Biochemist: The target is a bacterial HMA domain-containing protein: MEKITVKIEGMMCGMCEAHINDVIRRIYPKAKKLVVSRKRNEAAFVSDEPVDEETLRKSIAETGYTFVSYASEPYEKKGLFG
The starting antibody Fv, numbered sequentially along each of its heavy (HC) and light (LC) chains, is: VH: QVQLVQSGAEVKKPGSSVKVSCKASGYTFTDYYMNWVRQAPGQGLEWMGRVFPDSGMSDYAEKFKKRVTITADKSTSTAYMELSSLRSEDTAVYYCARALEPGGAFDYWGQGTLVTVSS VL: EIVLTQSPDFQSVTPKEKVTITCSANSALLSMYWYQQKPDQSPKLWVHGTSNLESGVPSRFSGSGSGTDFTLTINSLEAEDAATYYCHHVYNGRHTFGGGTKVEIK

Modelled complex:
Amino acid sequence: MEKITVKIEGMMCGMCEAHINDVIRRIYPKAKKLVVSRKRNEAAFVSDEPVDEETLRKSIAETGYTFVSYASEPYEKKGLFG
Amino acid sequence: QVQLVQSGAEVKKPGSSVKVSCKASGYTFTDYYMNWVRQAPGQGLEWMGRVFPDSGMSDYAEKFKKRVTITADKSTSTAYMELSSLRSEDTAVYYCARALEPGGAFDYWGQGTLVTVSS
Amino acid sequence: EIVLTQSPDFQSVTPKEKVTITCSANSALLSMYWYQQKPDQSPKLWVHGTSNLESGVPSRFSGSGSGTDFTLTINSLEAEDAATYYCHHVYNGRHTFGGGTKVEIK
């Protein structure tokens, strides 16, 4: 699993978080833990499937929001017993 | 029913500023982005920037960022574009245009305001 | 930075003939908007989402394209279609217009 973090600027409206959520959900319908935060200029989610940065960038950028950066890191559910 | 009515033509000297108004009616002013686009005589369209009236947040094209201020007054449903340090190259028709989304098409336009900058 | 190059800059076309207007981008895009502007008037939104005609746009107009190349077509030119047409795209918060194509009746 990979944790994806995208920095996004231009979220000026109250509906911007929902709008970006819908864009990401349309591309990656199985995305887990999807959070879009206007305050943090950020969208983050976990994916079992490969994420294509270029597809995500184009889809967000063409909505009029500014795609600033992309990060991907390994994600594991941690057991407290291990 | 949607109308964007702009202030009248202006003649300005180089180095001065101009402030163009755009009064909106027939829709919920705070739900839509207000963009500004200019057109020099015989030339194409050039996007300058936008404001979202509900938040008052603005974003500007890099070319104009140091000279343009775009604002909105929710109480009068009026958007403003102010361009400072005017040059002869700023002679153009200035349009306001609304969009539902930050990347949306411009579905309604004001009638345009001619700004002439001459010495 | 997205650059949109329209061609031709100008065309004079016999009534009832086909008009093709091209908008080429310097990188692949997902969609395009088109505007019609008549002399001394504001631009009007004409096509959205590459191929969706705005209400009131005659069916003789069509939009198409993908990747770097987009077209606006008038399949049988009418006198009222004489205007300048602009393509328009948004990327990373920036709105870009093509240089325009002026269509006149020959």

Structural biologist: The structures and binding effects here are all model predictions, so experiments might show something different.

Biochemist: If HC F52I/LC N92S were built, would it be expected to beat the starting design?

Structural biologist: Probably not; it would fall short. The substitutions remove a ring from CDR-H2 and shorten a polar side chain in CDR-L3. Neither design docks convincingly, so contacts can't explain the drop, and the start remains the current lead.

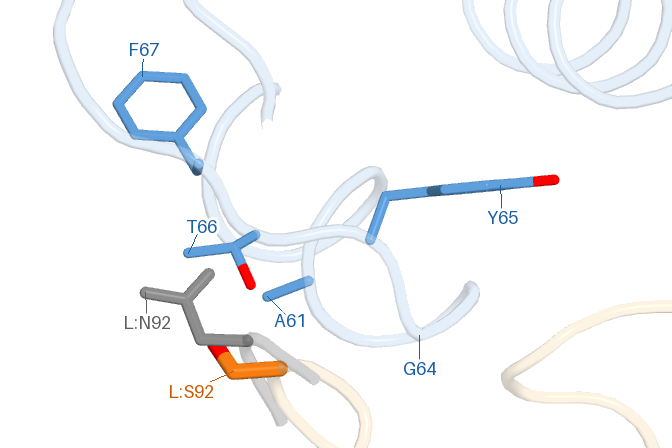
LC N92S near target Ala61 and Gly64 to Phe67, with the old side chain gray, the new one orange and target residues blue. These views use one predicted model apiece and draw its polar contacts as dashes; the text counts only contacts that most of the models share.

Biochemist: How would you describe the predicted impact of LC S31Y on binding?

Structural biologist: Positive, most likely. A credible binding pose now emerges, with Tyr31 in CDR-L1 lying against target Glu62 and hydrogen bonding to its backbone. Tyrosine probably supplies reach and surface that serine lacks. This becomes the current lead.

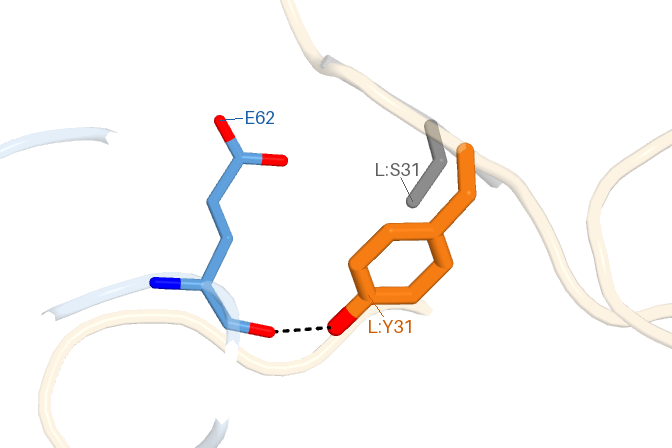
LC S31Y beside target Glu62.

Biochemist: Is HC R50F/E101L predicted to be better, worse or the same as the current lead?

Structural biologist: Much worse. In the lead, Arg50 in CDR-H2 hydrogen bonds to the backbone of target Gly64, and Glu101 in CDR-H3 grazes target His19. With both charges replaced by hydrophobic groups, the pose becomes uncertain. Either substitution could be responsible.

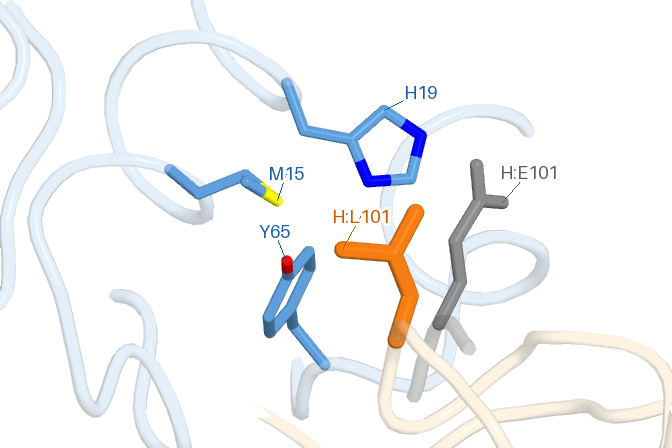
HC E101L with target Met15, His19 and Tyr65.

Biochemist: If the binder carried HC Y33A/E101F, would its modelled binding get stronger?

Structural biologist: No, it would weaken sharply, leaving no dependable pose. Alanine removes the CDR-H1 ring resting on target Met12, while phenylalanine adds bulk near target His19. Lost packing and crowding are both plausible causes.

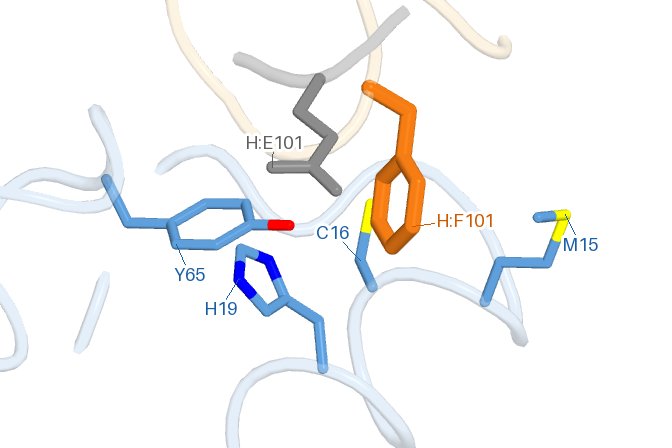
HC E101F with target Met15, Cys16, His19 and Tyr65.

Biochemist: Would LC Y31R/Y91R be expected to outdo the current lead?

Structural biologist: Probably not; it would fall far short. Both tyrosines press against target Glu62, and Tyr91 in CDR-L3 also covers target Ala61. Arginine might seem a natural partner for glutamate, but this variant has no convincing pose, suggesting that charge can't replace the pair of rings.

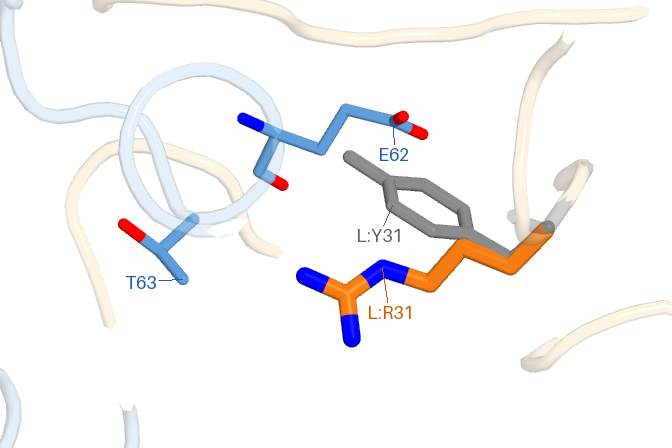
LC Y31R near target Glu62 and Thr63, with the variant laid onto the earlier design's pose.

Biochemist: What effect is LC N92Y predicted to have?

Structural biologist: A negative one, most likely. Asn92 nestles against target Ala61 and Thr66, hydrogen bonding to both through its backbone, and also bonds to the backbone of target Phe67. With tyrosine the docking becomes unreliable, perhaps because a rigid ring fits this close approach poorly.

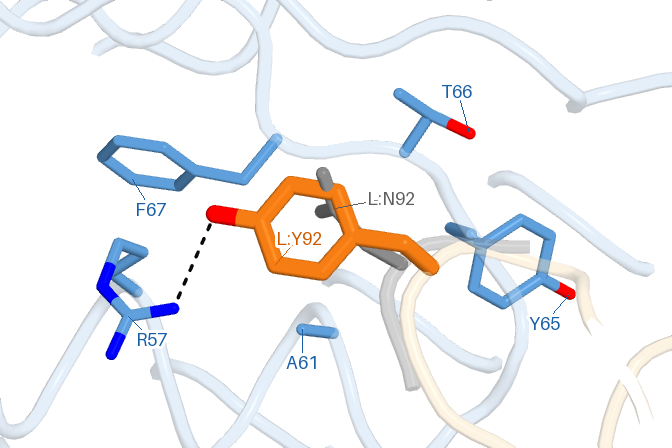
LC N92Y with target Arg57, Ala61 and Tyr65 to Phe67.

Biochemist: Does LC L29G come out better, worse or the same in the predictions?

Structural biologist: Worse, and without a clear pose. Leu29 only brushes target Lys58 and Glu62, so direct contacts explain little. Leucine may support the shape of CDR-L1, which glycine would loosen.

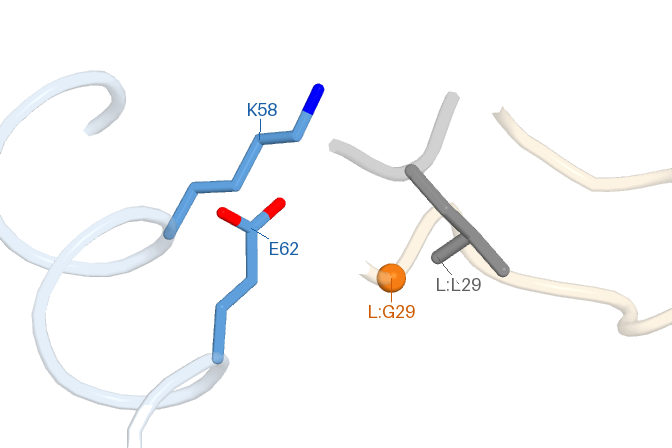
LC L29G near target Lys58 and Glu62.

Biochemist: With HC E101L/LC N92G, would predicted binding get stronger?

Structural biologist: Yes, it would, and this becomes the current lead. HC Leu101 packs against target His19, which glutamate hardly reached, and HC Tyr33 gains contact with target Cys13. LC Gly92 keeps the backbone bonds to target Ala61 and Thr66 but gives up asparagine's packing and its bond to Phe67. Bonds from HC Arg50 to target Gly64 and from LC Gly93 to target Tyr65 also disappear.

Leucine's nonpolar contact may outweigh those losses, though neither substitution can take the credit alone. Its being tolerated here casts suspicion on HC R50F in the earlier pairing.

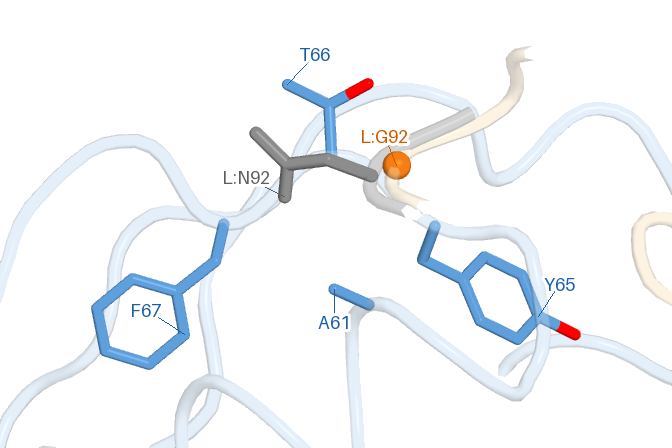
LC N92G with target Ala61 and Tyr65 to Phe67.

Biochemist: If LC G92Q were built on that, would you expect it to beat the current lead?

Structural biologist: Most likely, yes. Gln92 keeps both backbone bonds, packs against target Ala61, Thr66 and Phe67, and restores the hydrogen bond to the Phe67 backbone. A slender, flexible amide seems well suited to the edge of this target strand. This variant is now the current lead.

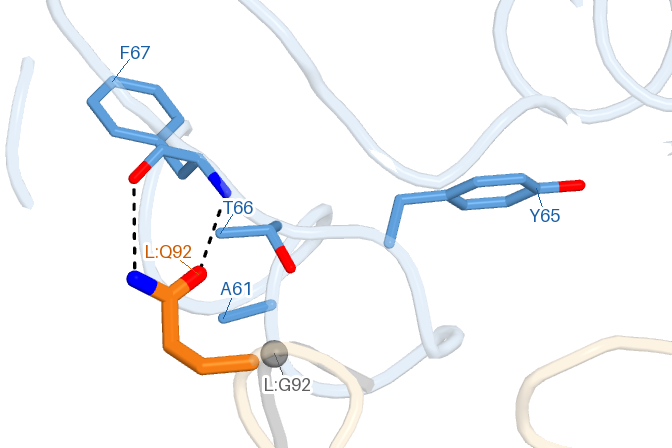
LC G92Q with target Ala61 and Tyr65 to Phe67.

Biochemist: How would you describe the modelled impact of HC Y33F/S55L?

Structural biologist: Strongly negative, most likely. Phe33 still covers target Met12 and Cys13, and HC Pro102 gains contact with target Cys16. In CDR-H2, Leu55 trades serine's hydrogen bond to the Met12 backbone for packing. Each substitution removes a hydroxyl, and I can't separate their effects.

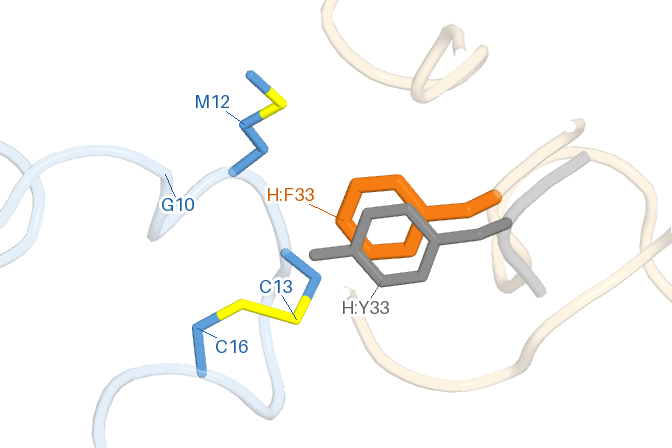
HC Y33F with target Gly10, Met12, Cys13 and Cys16.

Biochemist: Is HC D59I predicted to be better, worse or the same?

Structural biologist: Far worse. Isoleucine touches target Met12, just as aspartate does, and LC Gly93 gains a backbone bond with target Gly64. But HC Ser55 loses its bond to target Met12, LC Gln92 its bond to target Thr66, and LC Leu30 its packing on target Lys58. This CDR-H2 change appears to shift how both chains sit.

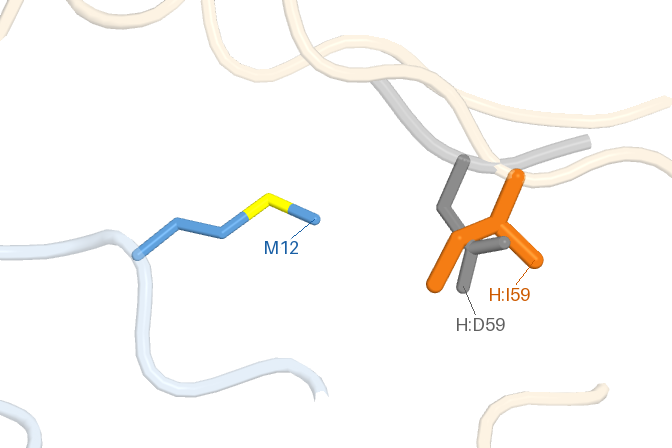
HC D59I beside target Met12.

Biochemist: If the binder carried LC G93Y, would computed binding strengthen?

Structural biologist: No, it would weaken. Gly93 skims target Ala61 and Gly64 to Thr66, while tyrosine only skims Gly64 and Thr66. LC Gln92 gains packing on target Tyr65 but loses its Thr66 bond, and HC Ser55 and Asp59 let go of target Met12. The ring may displace the binder without adding grip.

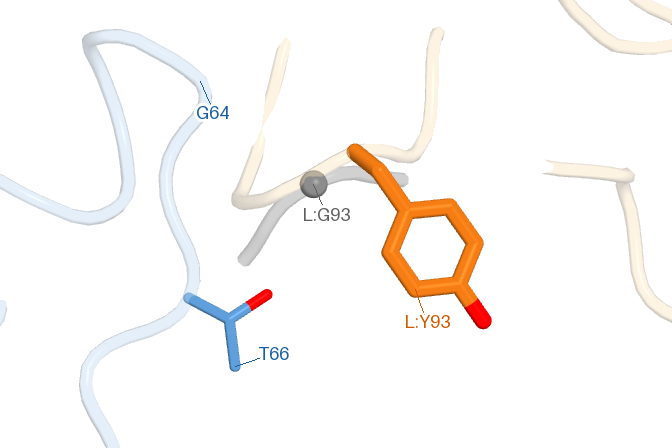
LC G93Y near target Gly64 and Thr66.

Biochemist: Would an HC Y33N variant be expected to beat the current lead?

Structural biologist: Probably not; it would trail badly. Tyrosine covers target Met12 and Cys13, whereas asparagine makes no lasting contact. New packing between HC Leu100 and target Met15 doesn't compensate. Those sulfur-containing residues seem to favor a broad aromatic partner.

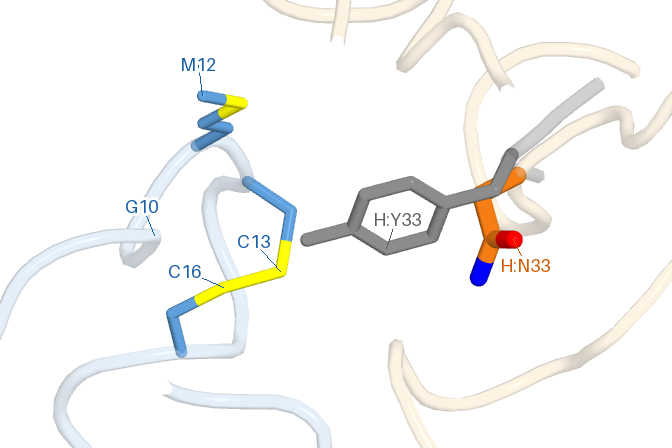
HC Y33N with target Gly10, Met12, Cys13 and Cys16.

Biochemist: What is the predicted impact of HC S58T?

Structural biologist: Negative, most likely. Serine and threonine both make only glancing contact with target Met12. HC Leu100 picks up target Met15, while HC Ser55 loses its Met12 bond. Threonine's branching might disturb CDR-H2, but the contacts don't settle it.

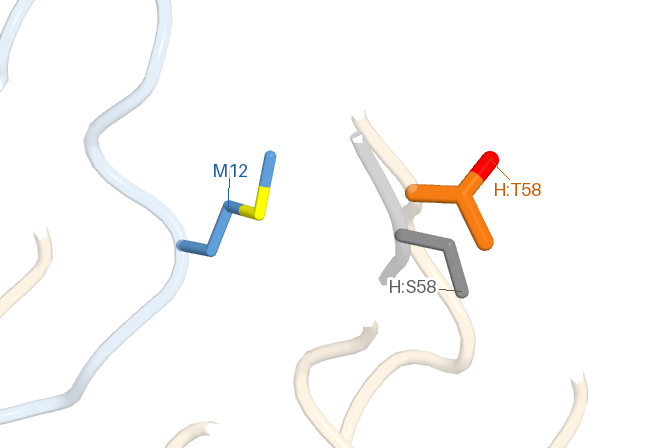
HC S58T near target Met12.

Biochemist: Is HC L101Y modelled as better, worse or the same?

Structural biologist: Much worse. Tyrosine still rests on target His19, but LC Gln92 loses its bond to target Thr66 as LC Gly93 gains one with target Gly64. The larger side chain may push the binder out of position.

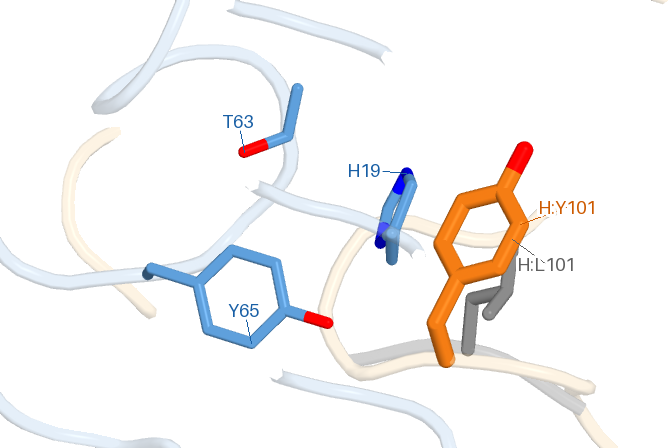
HC L101Y with target His19, Thr63 and Tyr65.

Biochemist: With HC S58Y, would predicted binding get stronger?

Structural biologist: No, it would stay about the same, so the current lead stands. Tyrosine, like serine, hardly engages target Met12. HC Ser55 and Asp59 lose their Met12 contacts at no apparent cost, so those losses alone probably don't explain the earlier declines.

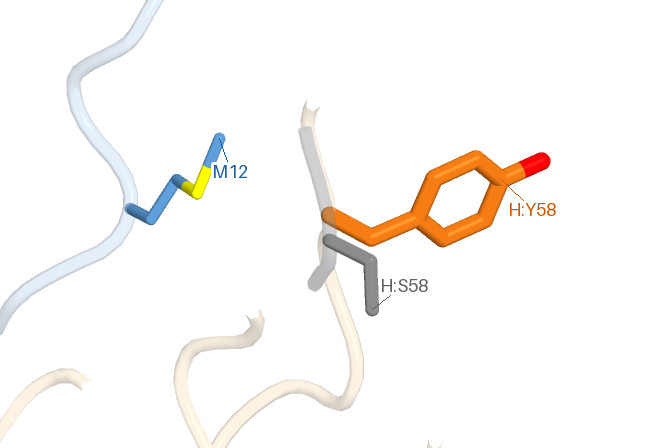
HC S58Y near target Met12.

Biochemist: Which design is best overall?

Structural biologist: The one carrying HC E101L and LC S31Y/N92Q relative to the start. It is predicted to bind far better, with moderate confidence in its interface: VH: QVQLVQSGAEVKKPGSSVKVSCKASGYTFTDYYMNWVRQAPGQGLEWMGRVFPDSGMSDYAEKFKKRVTITADKSTSTAYMELSSLRSEDTAVYYCARALLPGGAFDYWGQGTLVTVSS VL: EIVLTQSPDFQSVTPKEKVTITCSANSALLYMYWYQQKPDQSPKLWVHGTSNLESGVPSRFSGSGSGTDFTLTINSLEAEDAATYYCHHVYQGRHTFGGGTKVEIK

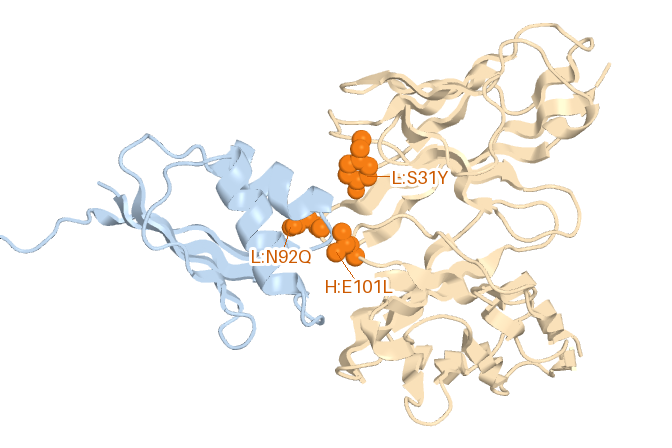
The final complex, with the target pale blue, the binder pale orange and side chains that differ from the start as orange spheres.

Biochemist: So what does this target want from a binder?

Structural biologist: The predictions favor aromatic packing on two patches. At the target's Met12 and Cys13 loop, that comes from HC Tyr33 and Phe52, with HC Ser55, Met57 and Asp59 around Met12. On the target helix bearing Lys58, Ala61 and Glu62, it comes from LC Tyr31 and Tyr91, supported by LC Leu30 and a hydrogen bond from LC His89 to Glu62.

They also favor a flexible amide at LC 92 for the target's Thr66 and Phe67 strand, and a medium-sized aliphatic side chain at HC 101 against target His19. Beside it, HC Pro102 packs on target Gly64 and Tyr65, and HC Gly103 bonds backbone to backbone with target Thr63.

They argue against shrinking HC Tyr33 or LC Leu29, swapping both LC Tyr31 and Tyr91 for arginine, and placing isoleucine at HC 59 or threonine at HC 58. They also disfavor tyrosine at HC 101, LC 92 or LC 93, where a compact or flexible residue appears to fit better.